Editing a minibinder against the bacterial metallopeptidase DUF4344

The target was the bacterial metallopeptidase DUF4344, or possibly one domain of it, and the starting design was an 82-residue minibinder.

Target sequence: MPSTLIDNRRRTLLLSPALLLLASPLLHAASTYQKTQVDGWTLMLDQGIQSADAAARAAFMAALTEQLSKLRKLPAHAQSALRSVSIYISSGTYRAFGAQHHPSALWLKEHGYPVEFAGNIEICNWKEFTSMVKSQPCAILHEMAHAYHFQHPELDALIKRAYENAKAAGLYRKVTRDHRPELQEAYALSNHQEYFAELSEAYFGENDFYPYNNVELKKNDAQGYAMLESVWKM

Starting binder sequence: MADPRVRDLHIDSIDEIDGDDQFRRYDARFRFRDGDGDFETVDARVSVDKDNDEVSVKPLNRNGDFDLIPALVAAAEAALLS

A model of the two together, with the target as the first chain:
Amino acid sequence: MPSTLIDNRRRTLLLSPALLLLASPLLHAASTYQKTQVDGWTLMLDQGIQSADAAARAAFMAALTEQLSKLRKLPAHAQSALRSVSIYISSGTYRAFGAQHHPSALWLKEHGYPVEFAGNIEICNWKEFTSMVKSQPCAILHEMAHAYHFQHPELDALIKRAYENAKAAGLYRKVTRDHRPELQEAYALSNHQEYFAELSEAYFGENDFYPYNNVELKKNDAQGYAMLESVWKM
Amino acid sequence: MADPRVRDLHIDSIDEIDGDDQFRRYDARFRFRDGDGDFETVDARVSVDKDNDEVSVKPLNRNGDFDLIPALVAAAEAALLS
């Protein structure tokens, strides 16, 4: 199940095997990944970034390295567990951009994605990554929180209970984003998986929605804060 | 196959936003009927590569709407490239 066939939002398009008759070269170029390491994190680079202009590739790698540096805020046991996660760098092959933790091998297979993405993170279009992270200071930490949640399914009930409590208390319905005055519903209300990932950003770093940091989080959602300390084994 | 969890997906609104030399960008609201027949909305950023007109999307719900990418792309292509 891709990280979540979620609650109140959906859904997908089937790609037909008949498309294989048109041109093999596009499939070949998109599916080849080369392994490398940055600060002990495993990256899988597609052909698009491998063959890219060196300055563009360097700018991407600098932005990604900055994002990865924020993972040092996680407790040591969690960093150790998450070292098994690979970060696949794609070039818009699957018509998405942003970053995505992929939980479901079945969904990936049904939609023409590499099944090896299951349990791992994809940066969906490296050419758009630098722009995207300007408004998402902990984008990779967010996806690593999903990966941690995926590795620890026994923690799901605790996370879900904190989410339901926050939702029942009316939290997150009207918050600011990017320190701008306009009020909107926080992304944390989307489902309990996004609640956990968003709160993890605030706890360890900075989130793009209020509460932005752990001081504000503790004040405004004490049960969510306690859940994070329990789940992450702080 | 037609995904029974997603029916009648279409763009409810779409607005061009700042892009750059490589990409045109839009914020769009999509609407569809879920597997229970209830109306759902999804907000996504839409990017069009100026070099080849390829459409890509980023759901604003970072993980949970990723299943929708193929349908969102198809709707955006219909709206922006017709």

The site centered on a target loop carrying Arg95, Ala96, Phe97 and Gly98, with nearby target helices contributing Trp107, Lys127, Glu128 and Tyr187. The binder laid strand 4 along that loop, supported by strands 2 and 3, helix 1 and the loop leading into that helix. All structures and binding effects described here came from evaluating modelled complexes, and none was measured.

1. The mutant p.Val57Tyr/p.Pro70Ile altered strand 4 and helix 1 of the starting design. Binder Val57 had formed backbone-to-backbone hydrogen bonds with target Arg95 and Phe97, while Pro70 had no consistent partner. The computed call was that binding was sharply down. The mutant could not be placed reliably on the target. A bulky tyrosine may have disturbed the backbone pairing, although losing the proline could also have altered the helix.

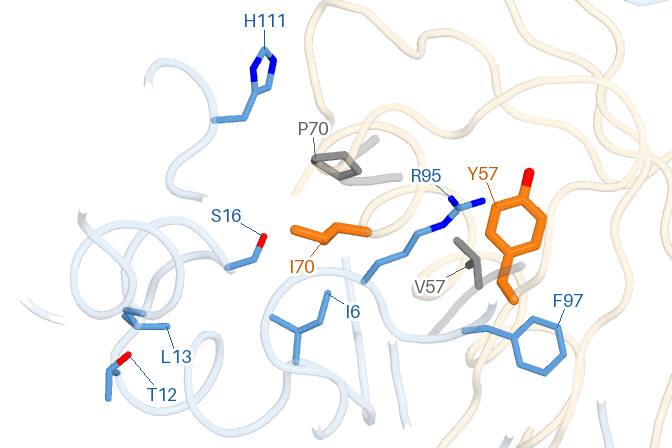
Close-up of p.Val57Tyr/p.Pro70Ile, with old side chains in gray, new ones in orange and target residues, including Arg95, Phe97 and His111, in blue. Throughout, dashed lines are the polar contacts of just the one model drawn; the text follows the consensus of the predictions, so the two can differ.

2. In p.Glu40Gln/p.Arg62Met, the binder gave up a charge on strand 3 and another in the loop after strand 4, neither steadily engaged with the target. In the model, the pair appeared to have essentially no effect on binding, and the starting design remained the current lead. The binder shifted, but neither new side chain found a partner, which probably explained the tolerance.

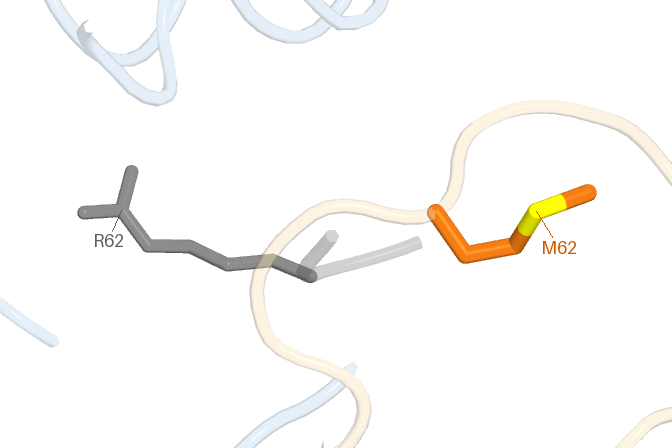
Close-up of p.Arg62Met, with the old binder laid onto the new pose and no target residue near enough to draw.

3. The edits p.Lys58Met/p.Asn63Arg replaced a strand 4 lysine that lay against target Phe97 and Gly98, and a loop asparagine hydrogen-bonded to target Gln100. Predicted affinity went up, and this mutant became the current lead. In a shifted pose, binder Met58 kept the lysine's partners and added target Met132. Binder Arg63 settled against target Tyr187 and Glu194, and the backbone of binder Gly64 gained a hydrogen bond to that tyrosine. Uncharged methionine plausibly suited the nonpolar patch better than lysine, but either edit could have supplied the gain.

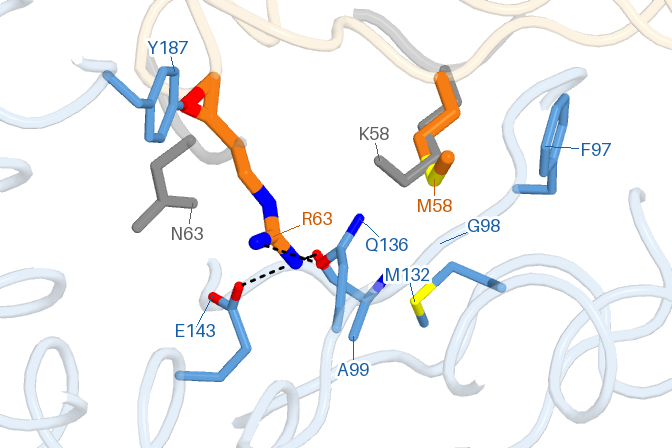
Close-up of p.Lys58Met/p.Asn63Arg, with target residues including Phe97, Gly98, Met132 and Tyr187.

4. Next, p.Met58Leu/p.Arg62Trp changed the binder methionine resting on target Phe97, Gly98 and Met132, and a loop arginine that grazed target Tyr187 and Ser190. These edits were expected to lower affinity greatly relative to the current lead. No dependable bound arrangement emerged. Branched leucine may have fitted less well than flexible methionine, or tryptophan may have crowded the loop.

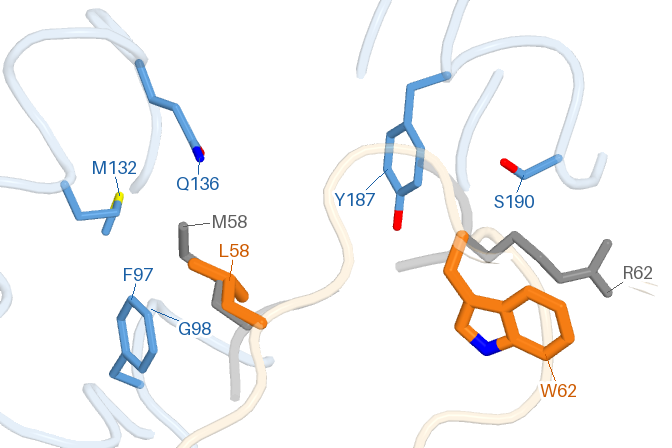
Close-up of p.Met58Leu/p.Arg62Trp laid onto the earlier pose, with target residues including Phe97, Met132, Tyr187 and Ser190.

5. The pair p.Ser56Glu/p.Arg63His replaced a strand 4 serine touching target Arg95, Ala96 and Phe97, and the loop arginine beside target Tyr187 and Glu194. The prediction classed this mutant as strongly affinity-reducing. Binder Glu56 hydrogen-bonded to target Asn125 but sat near the negative charge of target Glu128. The pose shifted, binder His63 held no steady contact, Gly64 lost its hydrogen bond, and Phe66 left target Gln100 and His102. Charge repulsion and a loosened loop were both plausible causes.

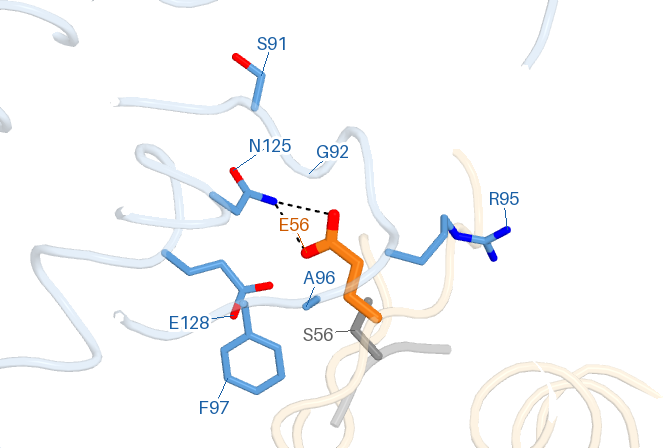
Close-up of p.Ser56Glu, with target residues including Arg95, Ala96, Asn125 and Glu128.

6. In p.Asn61Asp/p.Glu77Leu, the binder's loop asparagine had only brushed target Tyr187 and Ser190, whereas its helix 1 glutamate had formed a salt bridge with target Arg95. The mutant was predicted to lose much of the current lead's affinity. Binder Asp61 stayed peripheral and Leu77 had no lasting partner, while binder Ser56 and Phe66 left target Phe97 and Tyr113, respectively. A new salt bridge joined binder Arg63 to target Glu198, but the broken one probably mattered more.

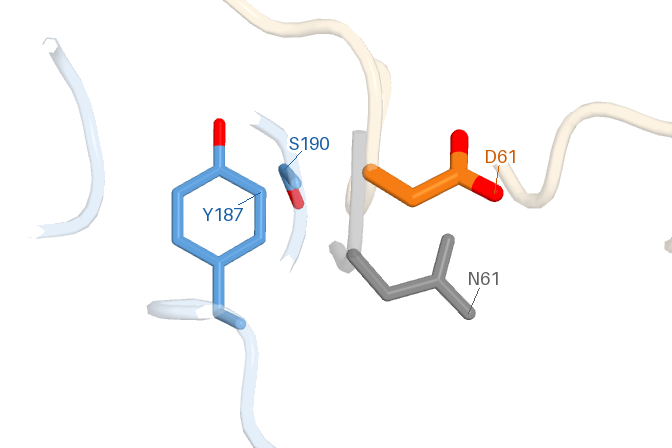
Close-up of p.Asn61Asp, with target Tyr187 and Ser190.

7. The edits p.Asp49Glu/p.Ser56Ala lengthened a strand 3 acid paired with target Lys127 and removed the hydroxyl from the serine against target Arg95, Ala96 and Phe97. Here the modelled call was that binding was down. Binder Glu49 kept the salt bridge, but Ala56 no longer reached target Phe97. As the pose shifted, the binder loop lost its Gly64 hydrogen bond and its Phe66 contacts with target His102 and Tyr113. Even these conservative changes seemed able to unseat distant contacts.

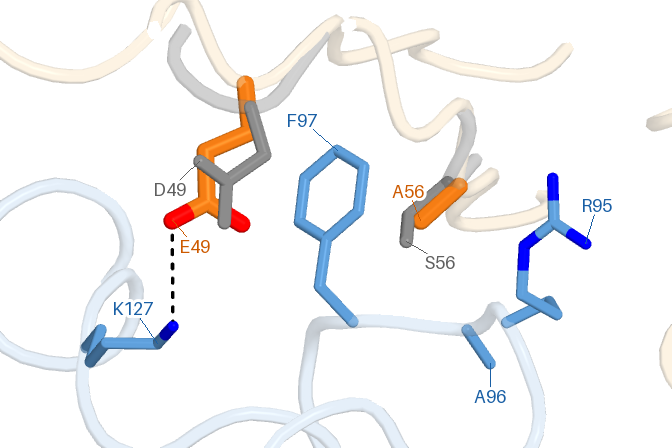
Close-up of p.Asp49Glu/p.Ser56Ala, with target Arg95, Ala96, Phe97 and Lys127.

8. With p.Phe23Tyr/p.Glu77Lys, the strand 2 ring lying on target Lys127 and Glu128 gained a hydroxyl, and the helix 1 partner of target Arg95 reversed its charge. In the model, this appeared to impair binding severely. The binder's position was too uncertain to assign contacts. Repulsion between the new lysine and the target arginine was a likely reason, though the tyrosine could have contributed.

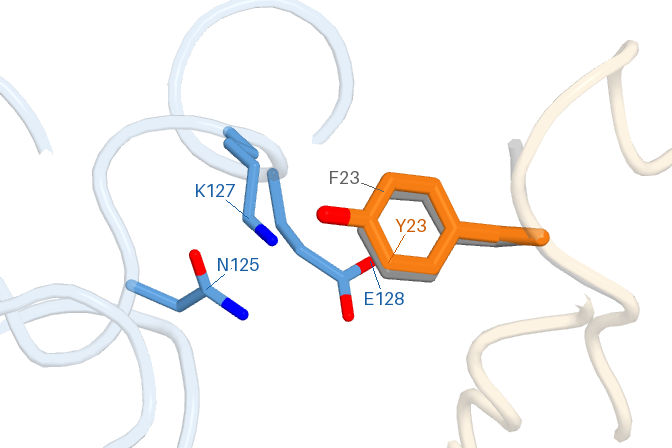
Close-up of p.Phe23Tyr laid onto the earlier pose, with target Asn125, Lys127 and Glu128.

9. The mutant p.Val46Met/p.Leu60Lys changed a strand 3 valine in faint contact with target Phe97 and a loop leucine that skimmed target Arg177 and Tyr187. Predicted affinity went down. Binder Met46 remained marginal, and Lys60 made no regular contact. A positive charge near target Arg177 may have been unfavorable, but such small contact changes explained little.

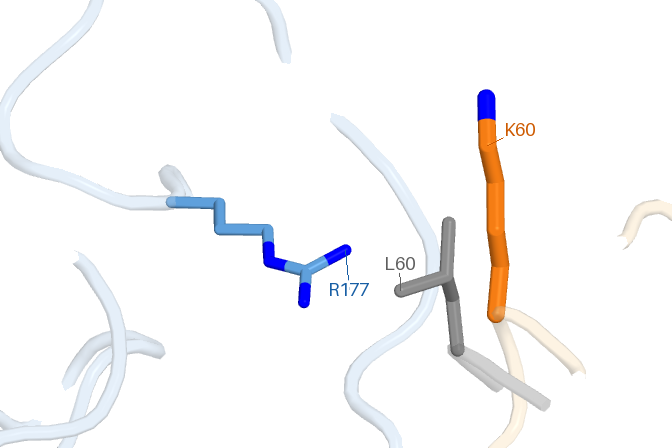
Close-up of p.Leu60Lys, with target Arg177.

10. In p.Met58Lys/p.Arg63Pro, the binder methionine against target Phe97, Gly98 and Met132 reverted to lysine, and proline replaced the arginine against target Tyr187 and Glu194. The pair was expected to lower affinity for the target. Binder Lys58 missed target Met132, and Pro63 lay against target Asn191 instead. The binder also lost the Gly64 hydrogen bond, the Ser56 contact with target Phe97 and the Phe66 contact with target Tyr113. Undoing the contacts gained in mutant 3 probably accounted for the decline.

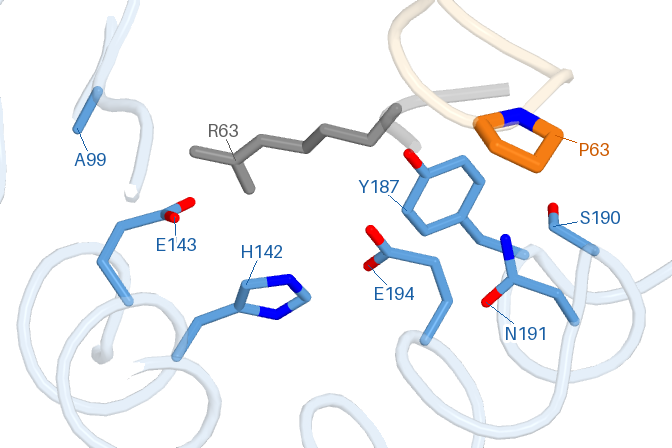
Close-up of p.Arg63Pro, with target residues including Tyr187, Ser190, Asn191 and Glu194.

11. The edits p.Phe23Arg/p.Ser56Ile put a positive charge where the binder's ring had met target Lys127 and Glu128, and a branched side chain where serine had met target Arg95, Ala96 and Phe97. The mutant's predicted class was strongly affinity-reducing. Modelling yielded no trustworthy complex. Arginine may have been a poor substitute for aromatic packing beside a lysine, or isoleucine may have been the wrong shape for the target loop.

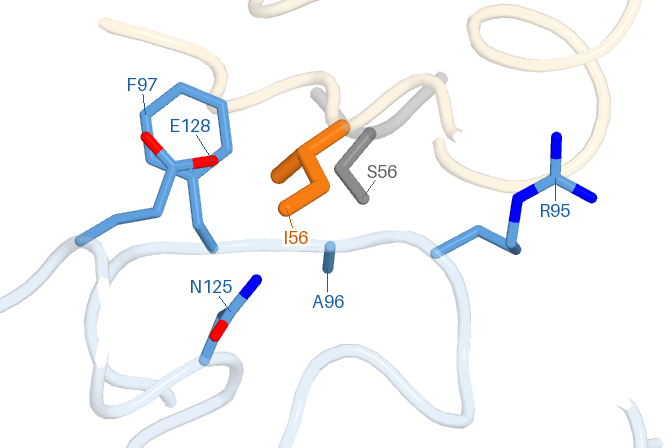
Close-up of p.Ser56Ile laid onto the earlier pose, with target residues including Arg95, Ala96 and Phe97.

12. The pair p.Ser56Phe/p.Arg62Ala enlarged the same strand 4 serine, beside target Arg95, Ala96 and Phe97, and trimmed the loop arginine that grazed target Tyr187 and Ser190. This mutant was predicted to gain affinity and became the current lead, carrying the edits of mutant 3 with it. Binder Phe56 lay against target Gly92, Arg95 and Phe97, while Ala62 stayed peripheral. In the shifted pose, binder Arg25 hydrogen-bonded to target Ser131, the binder's Asp65 backbone bonded to target Trp107, and binder Asp67 met target His111. The binder gave up the Asp49 salt bridge, the Gly64 hydrogen bond and the Met58 contact with target Met132. A flat ring plausibly covered the target loop better, though the smaller alanine may also have helped the binder resettle.

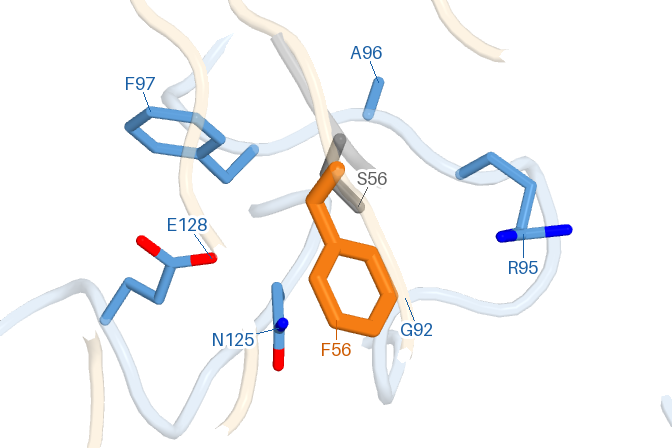
Close-up of p.Ser56Phe, with target residues including Gly92, Arg95 and Phe97.

13. The mutant p.Ala2Ile/p.Asp38Ser altered the binder's N-terminal loop and strand 3, at positions with no persistent target contact. The computed call against the new lead was that binding was down. Neither new residue engaged the target, yet the pose moved. The binder loop lost its Asp65 backbone bond and the Asp67 links to target His111 and Tyr113, while binder Phe66 reached target Gln100 and Asp67 bonded to target Trp107. The contacts did not reveal how these remote edits caused the shift.

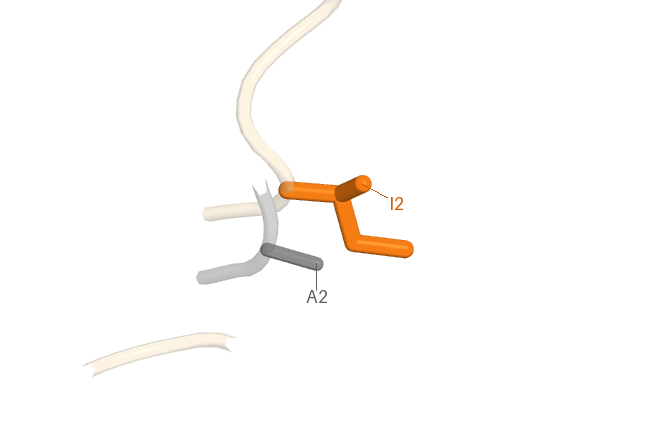
Close-up of p.Ala2Ile, with no target residue near enough to draw.

14. The edits p.Asp3Ser/p.Glu77Ile removed a binder loop acid that lightly touched target His111 and the helix 1 acid paired with target Arg95. They appeared to impair modelled binding greatly. Neither replacement held on to the target, and the binder adopted a different pose. As in mutants 6 and 8, the missing salt bridge was the likeliest cause, although it was never removed by a lone edit.

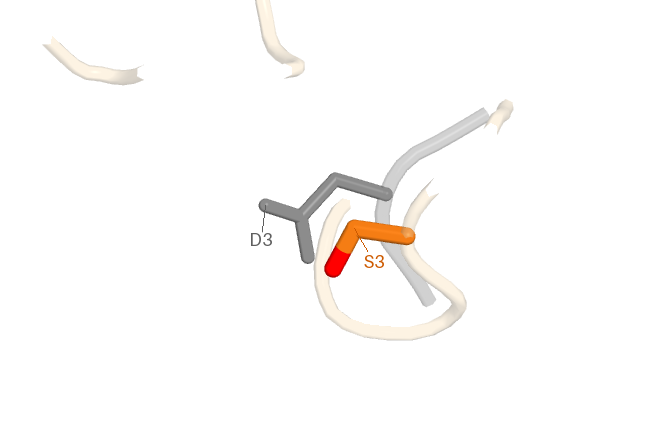
Close-up of p.Asp3Ser, with the old binder laid onto the new pose and no target residue near enough to draw.

15. In p.Val46Ala/p.Glu54Gln, the strand 3 valine had been only just in reach of target Phe97, and the strand 4 glutamate of target Arg95. Predicted affinity went down steeply. The pose shifted, leaving binder Ala46 faintly touching target Pro153 and Gln54 without a stable partner. Target Arg95 lost both its hydrogen bond to the backbone of binder Val55 and its packing with binder Val73. The old valine may have supported the binder's fold, or the glutamate may have attracted the target arginine from a distance.

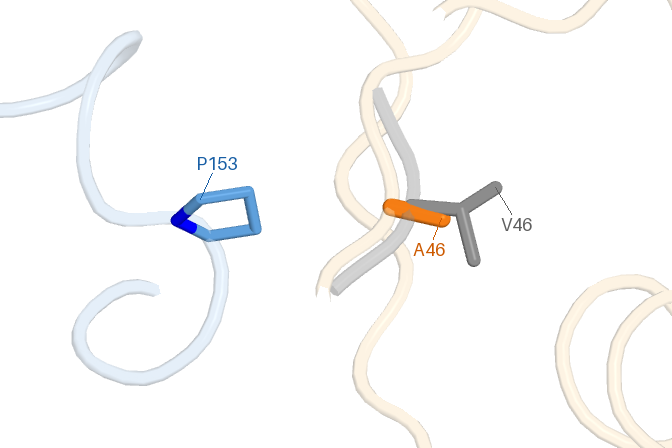
Close-up of p.Val46Ala, with the old binder laid onto the new pose and target Pro153 drawn.

The best design overall was mutant 12, which carried p.Ser56Phe/p.Lys58Met/p.Arg62Ala/p.Asn63Arg. Its predicted binding was far better than that of the starting design, and its interface was modelled with confidence.

Final binder sequence: MADPRVRDLHIDSIDEIDGDDQFRRYDARFRFRDGDGDFETVDARVSVDKDNDEVFVMPLNARGDFDLIPALVAAAEAALLS

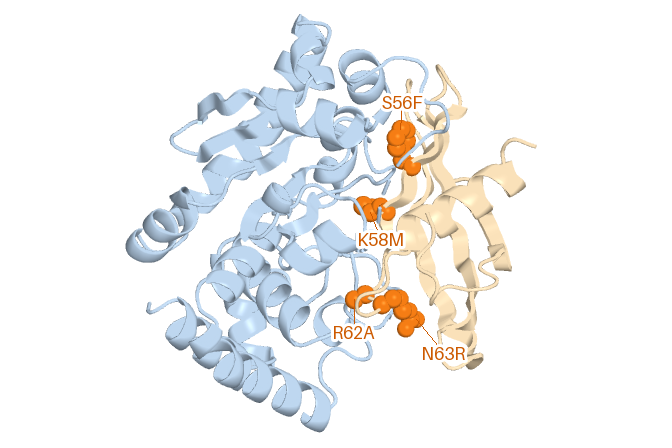
The whole final complex, with the target in pale blue, the binder in pale orange and side chains that differ from the start as orange spheres.

The predictions favored a binder built around target Arg95 and Phe97. On strand 4, that meant backbone hydrogen bonds from Val55 and Val57, an aromatic ring at position 56 and a flexible nonpolar side chain at 58. The last two arrived alongside Ala62 and Arg63, respectively, so no edit earned sole credit, although neither loop residue was a main contact in the final complex. On helix 1, the favored arrangement placed nonpolar Ile69 and Val73 against target Arg95, with Glu77 supplying the opposite charge. Binder Arg45 and Ser47 covered target Phe97, while binder Phe23, Arg25 and Ser47 offered a ring, a positive charge and a hydroxyl to the target helix bearing Glu128. In the binder loop, the Asp65 backbone and Asp67 held the target's Trp107, His111 and Tyr113 patch.

The predictions disfavored, always within paired edits, replacing binder Glu77, Phe23, Val46 or Val57, placing glutamate, alanine or isoleucine at 56, and exchanging Met58 or Arg63 once they were present. They also argued for caution at positions with little or no target contact, where edits could still move the whole binder and lower its predicted affinity.